# A helical minibinder against a Gemmatimonadota CHRD domain-containing protein

The binder covers a surface made of a helix near the target's C-terminus and the strands and loops beside it, where small hydrophobic patches lie among polar and acidic side chains. The target is a CHRD domain-containing protein from a Gemmatimonadota bacterium, and the sequence shown may be one domain of it.

Target sequence: MRRRIRLWMAYLAAIVVAGCSDPTPASTIVGSAALVASVQSDLAPPVVFNTQMRSDLEVPACATESKGLAQIMILQDGTIKALAVINNKGDESVRFGHIHHRLSGQASGPIIWWLTTPVGTNLHLTDRHIEVRNEGVFVANPHFATAAQALSELLSHPGDFYVNFHSDICPAGFARGFLP

Starting binder, 64 residues: YELTEQEKKDNEELKERMKKIFEKKLAANPGSKQHRYIYEQIPKIVDKALERGAREAAEAAAAR

Backbone model:
Amino acid sequence: MRRRIRLWMAYLAAIVVAGCSDPTPASTIVGSAALVASVQSDLAPPVVFNTQMRSDLEVPACATESKGLAQIMILQDGTIKALAVINNKGDESVRFGHIHHRLSGQASGPIIWWLTTPVGTNLHLTDRHIEVRNEGVFVANPHFATAAQALSELLSHPGDFYVNFHSDICPAGFARGFLP
Amino acid sequence: YELTEQEKKDNEELKERMKKIFEKKLAANPGSKQHRYIYEQIPKIVDKALERGAREAAEAAAAR
Repeated sequence: MRRRIRLWMAYLAAIVVAGCSDPTPASTIVGSAALVASVQSDLAPPVVFNTQMRSDLEVPACATESKGLAQIMILQDGTIKALAVINNKGDESVRFGHIHHRLSGQASGPIIWWLTTPVGTNLHLTDRHIEVRNEGVFVANPHFATAAQALSELLSHPGDFYVNFHSDICPAGFARGFLP
Repeated sequence: YELTEQEKKDNEELKERMKKIFEKKLAANPGSKQHRYIYEQIPKIVDKALERGAREAAEAAAAR
């Protein structure tokens, strides 16, 4: 039960800062009341993507009642912050979770970032409510030559990217959600 | 870590491509504050991503 902490706290911080209602460029904000708010959060508003991870979006679809939510935040300094919350009603043994880049005309795509750590490790998460947090940056890989290229593509075409988690029953993935 | 001349050139071309993409996104949805923020911050976001990605990769390689 403690794994359902305060999804709203992360949302509220991102929503309030990323509300993007009226702040001018970050350089204008530095000398104002926004400077006080930035002591409580990153210095610039994050870019935020929220998605529902559903089993019917997987290919092949996973026959499970497990589903979740993912939030991907991109900070001005290139930091990726990820939060995923899984309602594991289907009793999956969760292995790992990723951001994938689905190429045009493909059903699925390569891993470009790991939500779970250690990278490459099968976890065995079996709780009913699972929370995964991670932060880091993109690094060069066979799919993107530089972190800047990966981040640029994600920011420019978020709908080509999805977050998913994998399980023993559905090793290709049990729930996926595309970035809006 | 020092960027090569080709990496610098590629990074500038990336910024220009992103700028054109976000100009189109803002033309289609002028009220998007997130798209406006990204557009205004393209040079900083892209430069920081390149710098940090290269540093993190170098540190990971050195730890092996």

At the start, binder helix 1 lies along the target helix from A148 to S156. Binder helix 2 crosses from target V47, past Q76 and D77, to V137. All structures and outcomes here are computed from models of the interface, not measured. Mutations are always in the binder, and each design is built on the running best and compared with it.

## Along the two binder helices

Design 1 combines L14K and Y37I. L14, in helix 1, rests against target A148, Q149 and S152, while Y37, in helix 2, covers target P45 and V47 and hydrogen-bonds to the P45 backbone. Predicted binding is greatly reduced, and the starting design is kept. The variant cannot be placed reliably on the target. A charge in a packed site or the loss of the tyrosine could be responsible, but the two effects cannot be separated.

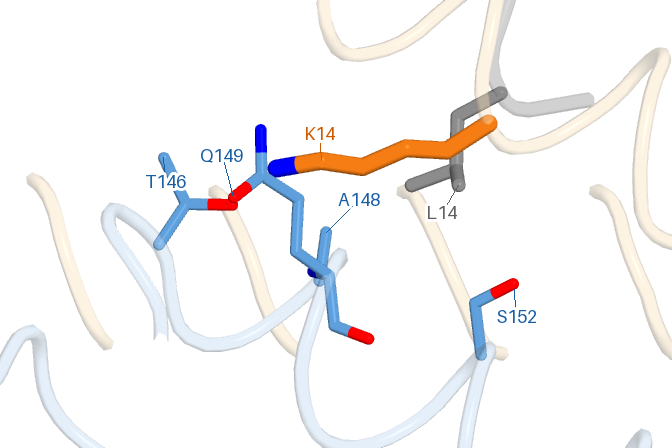
L14K is overlaid near target T146, A148, Q149 and S152, with the old side chain gray, the new one orange and target residues blue. The close-ups each come from a single predicted structure, whose polar contacts are dashed; some don't hold up in repeat predictions, and the text doesn't count them.

Design 2 carries N11W and K33V. N11 in helix 1 only grazes target A148, and K33 at the start of helix 2 has no consistent partner. The pair is computed to be strongly unfavorable and is dropped. No dependable binding geometry emerges, and the sparse original contacts do not explain why.

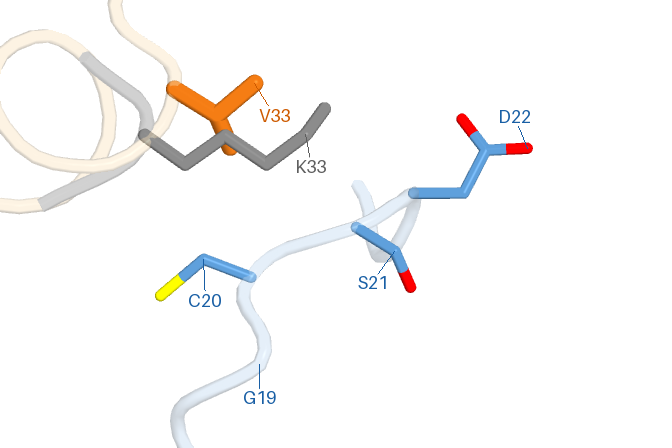
K33V is overlaid near target G19, C20, S21 and D22.

Design 3 introduces L14A and I21V in helix 1, with Q34R and I45L in helix 2. L14 lies on target A148, Q149 and S152, I21 on target S156, and I45 on target Q76 and L151. Q34 touches target V47 and hydrogen-bonds to the V48 backbone. Predicted binding is improved, and all four mutations enter the running best.

R34 keeps the glutamine's contacts, reaches target F49 and adds a hydrogen bond to the backbone of target P180. V21 meets target S156 and H157. Elsewhere contact thins: A14 only brushes target S152, L45 keeps target Q76 but loses L151, and binder A49 leaves target A148. Arginine's reach and hydrogen-bond donors may outweigh these losses, although no mutation is tested alone.

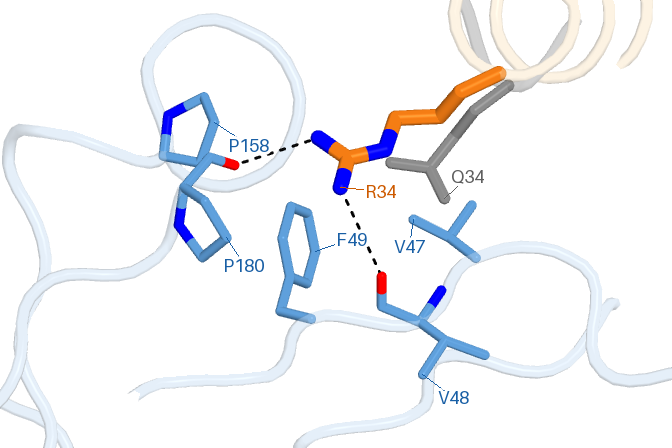
Q34R is overlaid among target V47, V48, F49, P158 and P180.

Design 4 makes Q41H and K48L in helix 2, where Q41 now skims target Q76 and K48 leans on target D77. Predicted binding is essentially unchanged, so neither is retained. H41 has no persistent contact, and L48 still lies against D77. This suggests that a positive charge at position 48 is dispensable despite the neighboring acid.

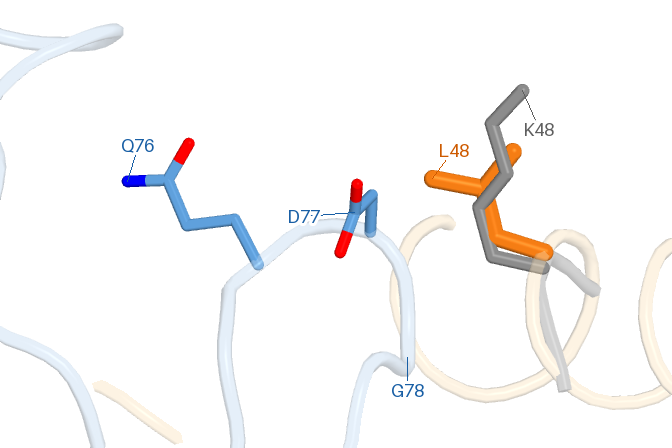
K48L is shown beside target Q76, D77 and G78.

## The rim of the interface

Design 5 makes the single mutation D10L in helix 1, at an aspartate in marginal contact with target Q149. Predicted affinity is higher, and L10 is carried forward. The leucine settles against target T146, in the loop leading into the target helix. It probably offers the threonine's methyl group a nonpolar partner that the short, charged aspartate cannot.

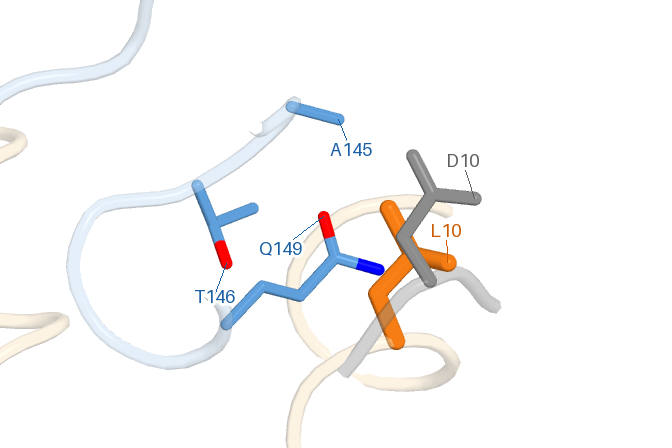
D10L is shown with target A145, T146 and Q149.

Design 6 pairs R17N in helix 1 with E56M in helix 2. R17 just reaches target Q149, and E56 lies over target V137 and V139. Together they are expected to hurt binding and are discarded. M56 covers the same valines, N17 has no lasting contact, and binder R34 loses its hydrogen bond to the target V48 backbone. These losses, with no new partner in return, may account for the decline.

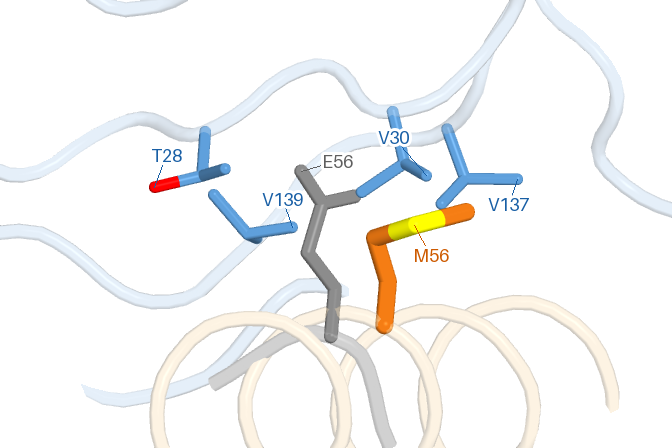
E56M is shown with target T28, V30, V137 and V139.

Design 7 tests Y37H, at a tyrosine that in the running best sits on target V47. Predicted affinity is lower, and tyrosine stays. H37 touches target P45 and hydrogen-bonds to its backbone but no longer covers V47, and the bond from binder R34 to target V48 again disappears. The smaller, more polar ring seems a poorer cover for this hydrophobic strand residue.

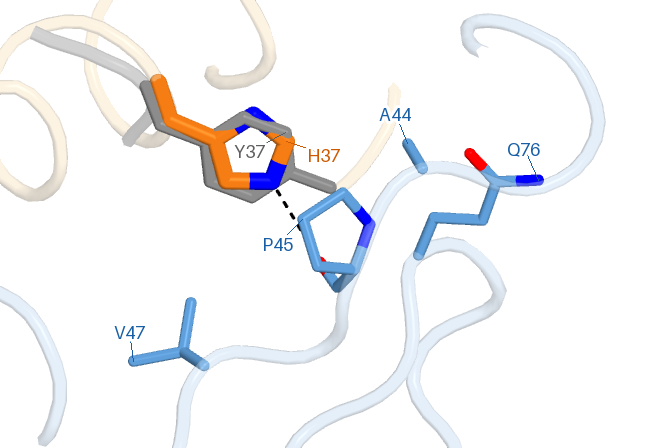
Y37H is shown with target A44, P45, V47 and Q76.

Design 8 places E7R early in helix 1, where the glutamate lightly brushes target T146. The mutation is computed to be highly unfavorable and is not kept. R7 makes the same faint contact, so the interface offers no explanation. One possibility is that a positive charge near the helix's N-terminus destabilizes the binder itself.

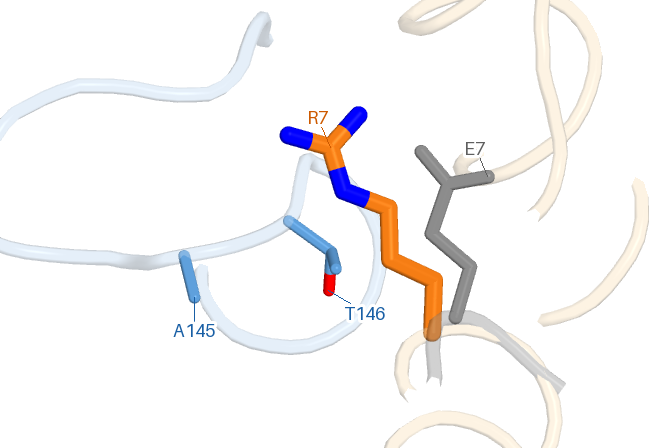
E7R is shown near target A145 and T146.

## The target helix and the Q76–D77 loop

Design 9 combines R17K in helix 1 with V46L in helix 2. Both original residues make only glancing contact, R17 with target Q149 and V46 with target A148 and S152. The design is superior by the score and becomes the running best. K17 forms a salt bridge with target E153, and L46 fits against target A148, L151 and S152. Leucine plausibly fills space that valine leaves open while lysine supplies a matched charge, but their shares of the gain are unknown.

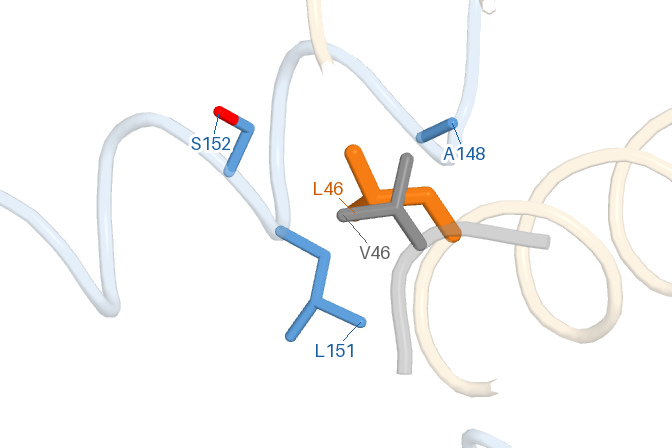
V46L is shown against target A148, L151 and S152.

Design 10 changes the adjacent residue with L45N, replacing a leucine that rests on target Q76. Predicted binding is sharply reduced, and leucine is retained. The model no longer settles on a trustworthy complex. Although Q76 is polar, target L75, L151 and L155 lie nearby, so this site probably calls for a hydrophobic side chain such as leucine or the original isoleucine.

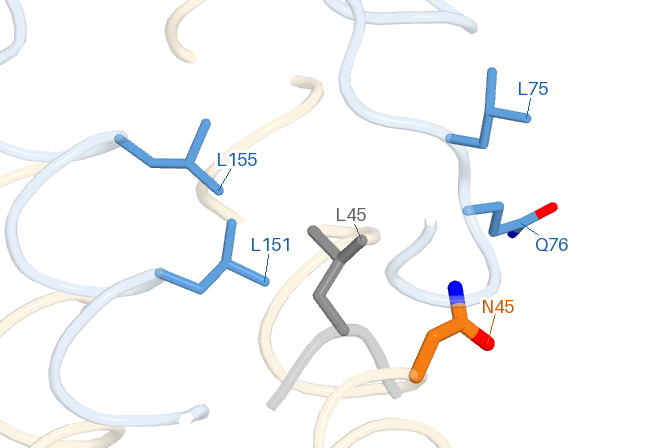
L45N is overlaid near target L75, Q76, L151 and L155.

Design 11 makes R52N in helix 2. R52 forms a salt bridge with target D77, hydrogen-bonds to that residue's backbone and to target T79, and lies on target V137. Predicted affinity is about the same, and R52 remains. N52 preserves only the bond to the D77 backbone, and binder Y37 loses contact with target A44. The arginine's extra polar interactions may yield little net benefit because water competes for the same groups.

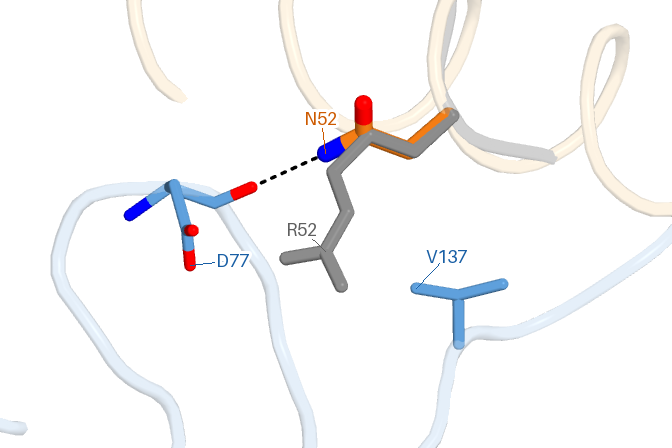
R52N is overlaid beside target D77 and V137.

Design 12 introduces K44L, at a helix 2 lysine lying against target Q76. The mutation is computed to be roughly neutral and is not adopted. L44 touches the same glutamine, which suggests that the hydrocarbon portion of either side chain suffices.

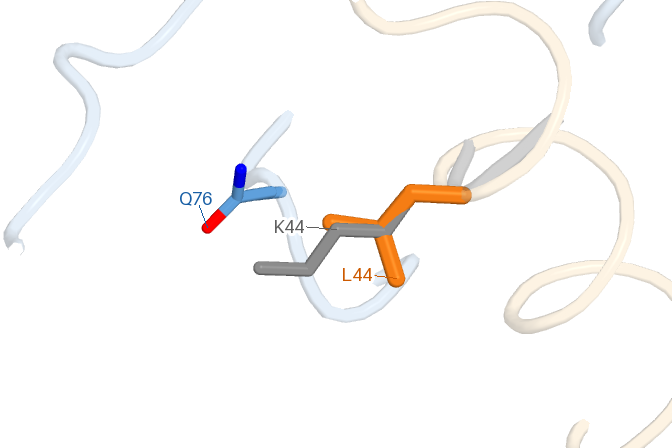
K44L is overlaid beside target Q76.

## Around target T146 and V137

Design 13 applies L10Y to the leucine that contacts target T146. Predicted binding is effectively unchanged, leaving L10 in place. Y10 spreads over target A145, T146 and Q149, while binder Y37 loses its contact with target P45. Either side chain appears to cover T146 adequately, and the wider footprint may be offset by the loss elsewhere.

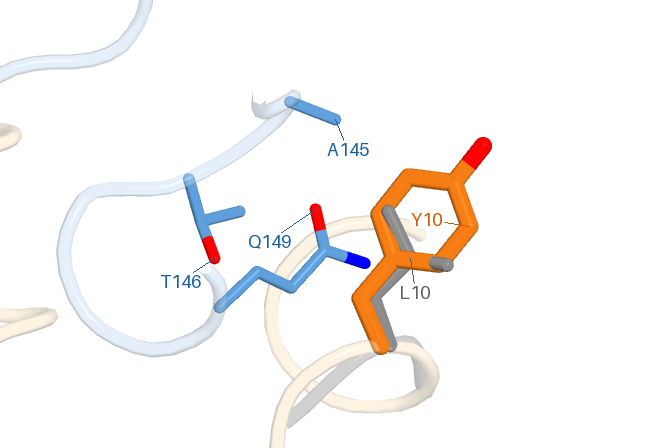
L10Y is shown with target A145, T146 and Q149.

Design 14 joins K25N in helix 1 with L50F in helix 2. K25 lies on target S156 and hydrogen-bonds to its backbone, and L50 touches target T146. This design is far inferior by the score and is set aside. Its position on the target is too uncertain to assign contacts. Asparagine may be too short to reach the end of the target helix, or phenylalanine too bulky for its site.

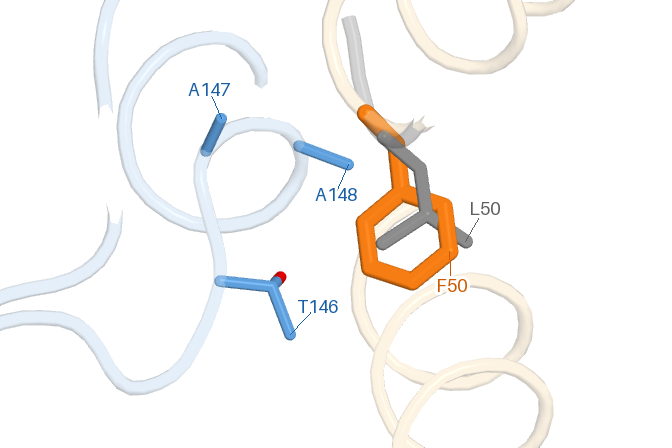
L50F is overlaid near target T146, A147 and A148.

Design 15 reverses a charge with E56K, where the glutamate rests on target V137. Predicted affinity holds about level, and E56 is kept. K56 contacts target V137 and V139. Glutamate, methionine and lysine all reach this patch, so the contact likely depends on a long side chain more than on charge.

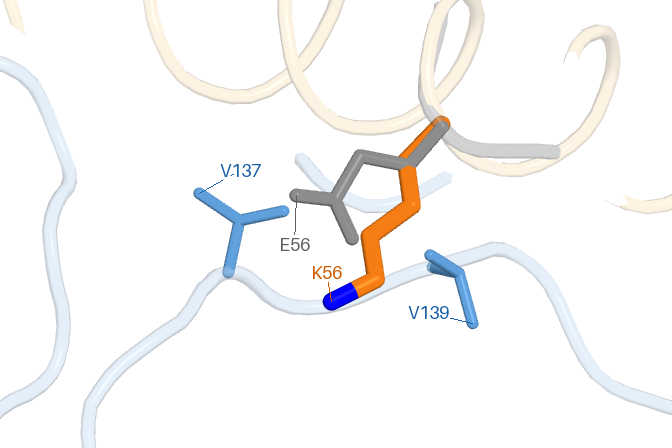
E56K is overlaid beside target V137 and V139.

Design 16 tests A49L in helix 2, at an alanine that now sits against target A148 and L151. The mutation is expected to hurt binding badly, and alanine stays. L49 makes only tenuous contact with target D77, A147 and L151. Binder A14, I42 and L45 gain contacts with target S152, L155 and D77, respectively, while binder K25, L46 and K48 lose their packing against target S156, S152 and D77. Such widespread rearrangement suggests that leucine does not fit and shifts the whole binder.

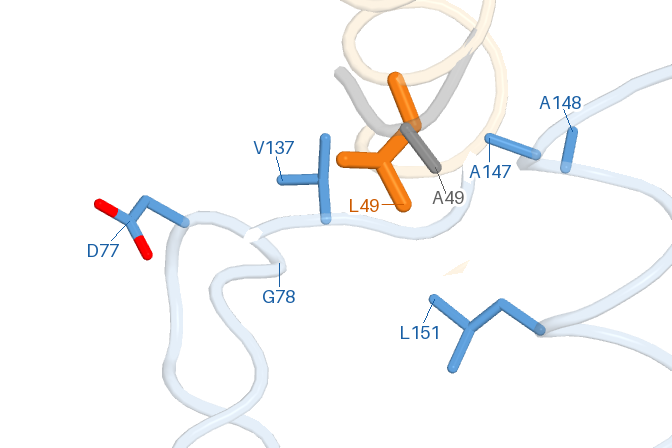
A49L is shown among target D77, G78, V137, A147, A148 and L151.

Design 17 combines L10I and K25I in helix 1. L10 covers target T146, and K25 holds target S156 through packing and a hydrogen bond to its backbone. Predicted affinity is much lower, and the running best stands. No reliable complex is obtained. Isoleucine's side chain cannot donate the lysine's hydrogen bond, and design 14 also replaces K25, which points toward that position. Both designs carry a second mutation, however, and branching close to the backbone at position 10 could also contribute.

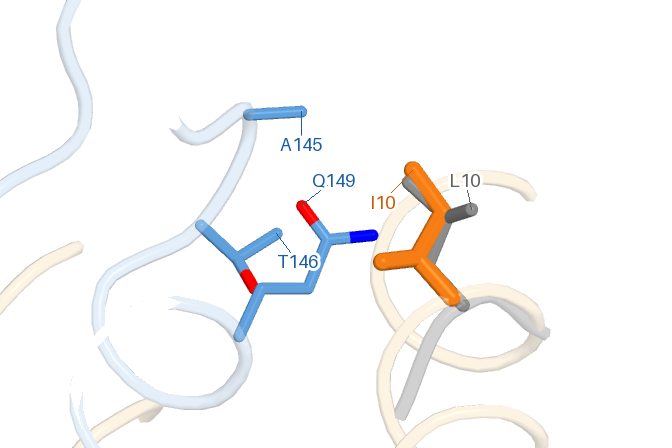
L10I is overlaid near target A145, T146 and Q149.

## The whole interface

Design 9 is the best overall. It carries D10L, L14A, R17K, I21V, Q34R, I45L and V46L, its interface is modelled with confidence, and its predicted binding is greatly improved over the start.

Final binder: YELTEQEKKLNEEAKEKMKKVFEKKLAANPGSKRHRYIYEQIPKLLDKALERGAREAAEAAAAR

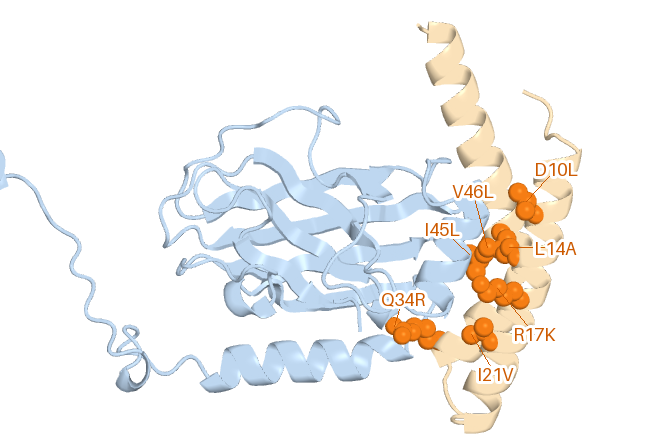
The final complex is shown with the target pale blue, the binder pale orange and side chains that differ from the start as orange spheres.

The predictions favor a hydrophobic center sized to the target helix. Binder M18, V21, F22 and I38 gather around target S152, L155 and S156, while leucine at 46 and a small alanine at 49 meet target A148 and L151. Position 45 favors an aliphatic residue, and position 10 a leucine or tyrosine over target T146.

At the target's V47 strand, the favored binder has tyrosine at 37 and arginine at 34, which reaches target F49 and P180. Binder residues 32 to 34 also hydrogen-bond to target D42. Lysines at 17 and 25 engage target E153 and the S156 backbone. The support for K17, V21, K25, R34 and L46 comes only from combined mutations, and M18, F22 and I38 are never varied.

Binder positions 41, 44, 48, 52 and 56 each tolerate at least one substitution with little predicted effect. The predictions argue against added bulk at 49, a small polar residue at 45, histidine at 37 and arginine at 7, and, less certainly, against replacing K25 or placing a charge at 14.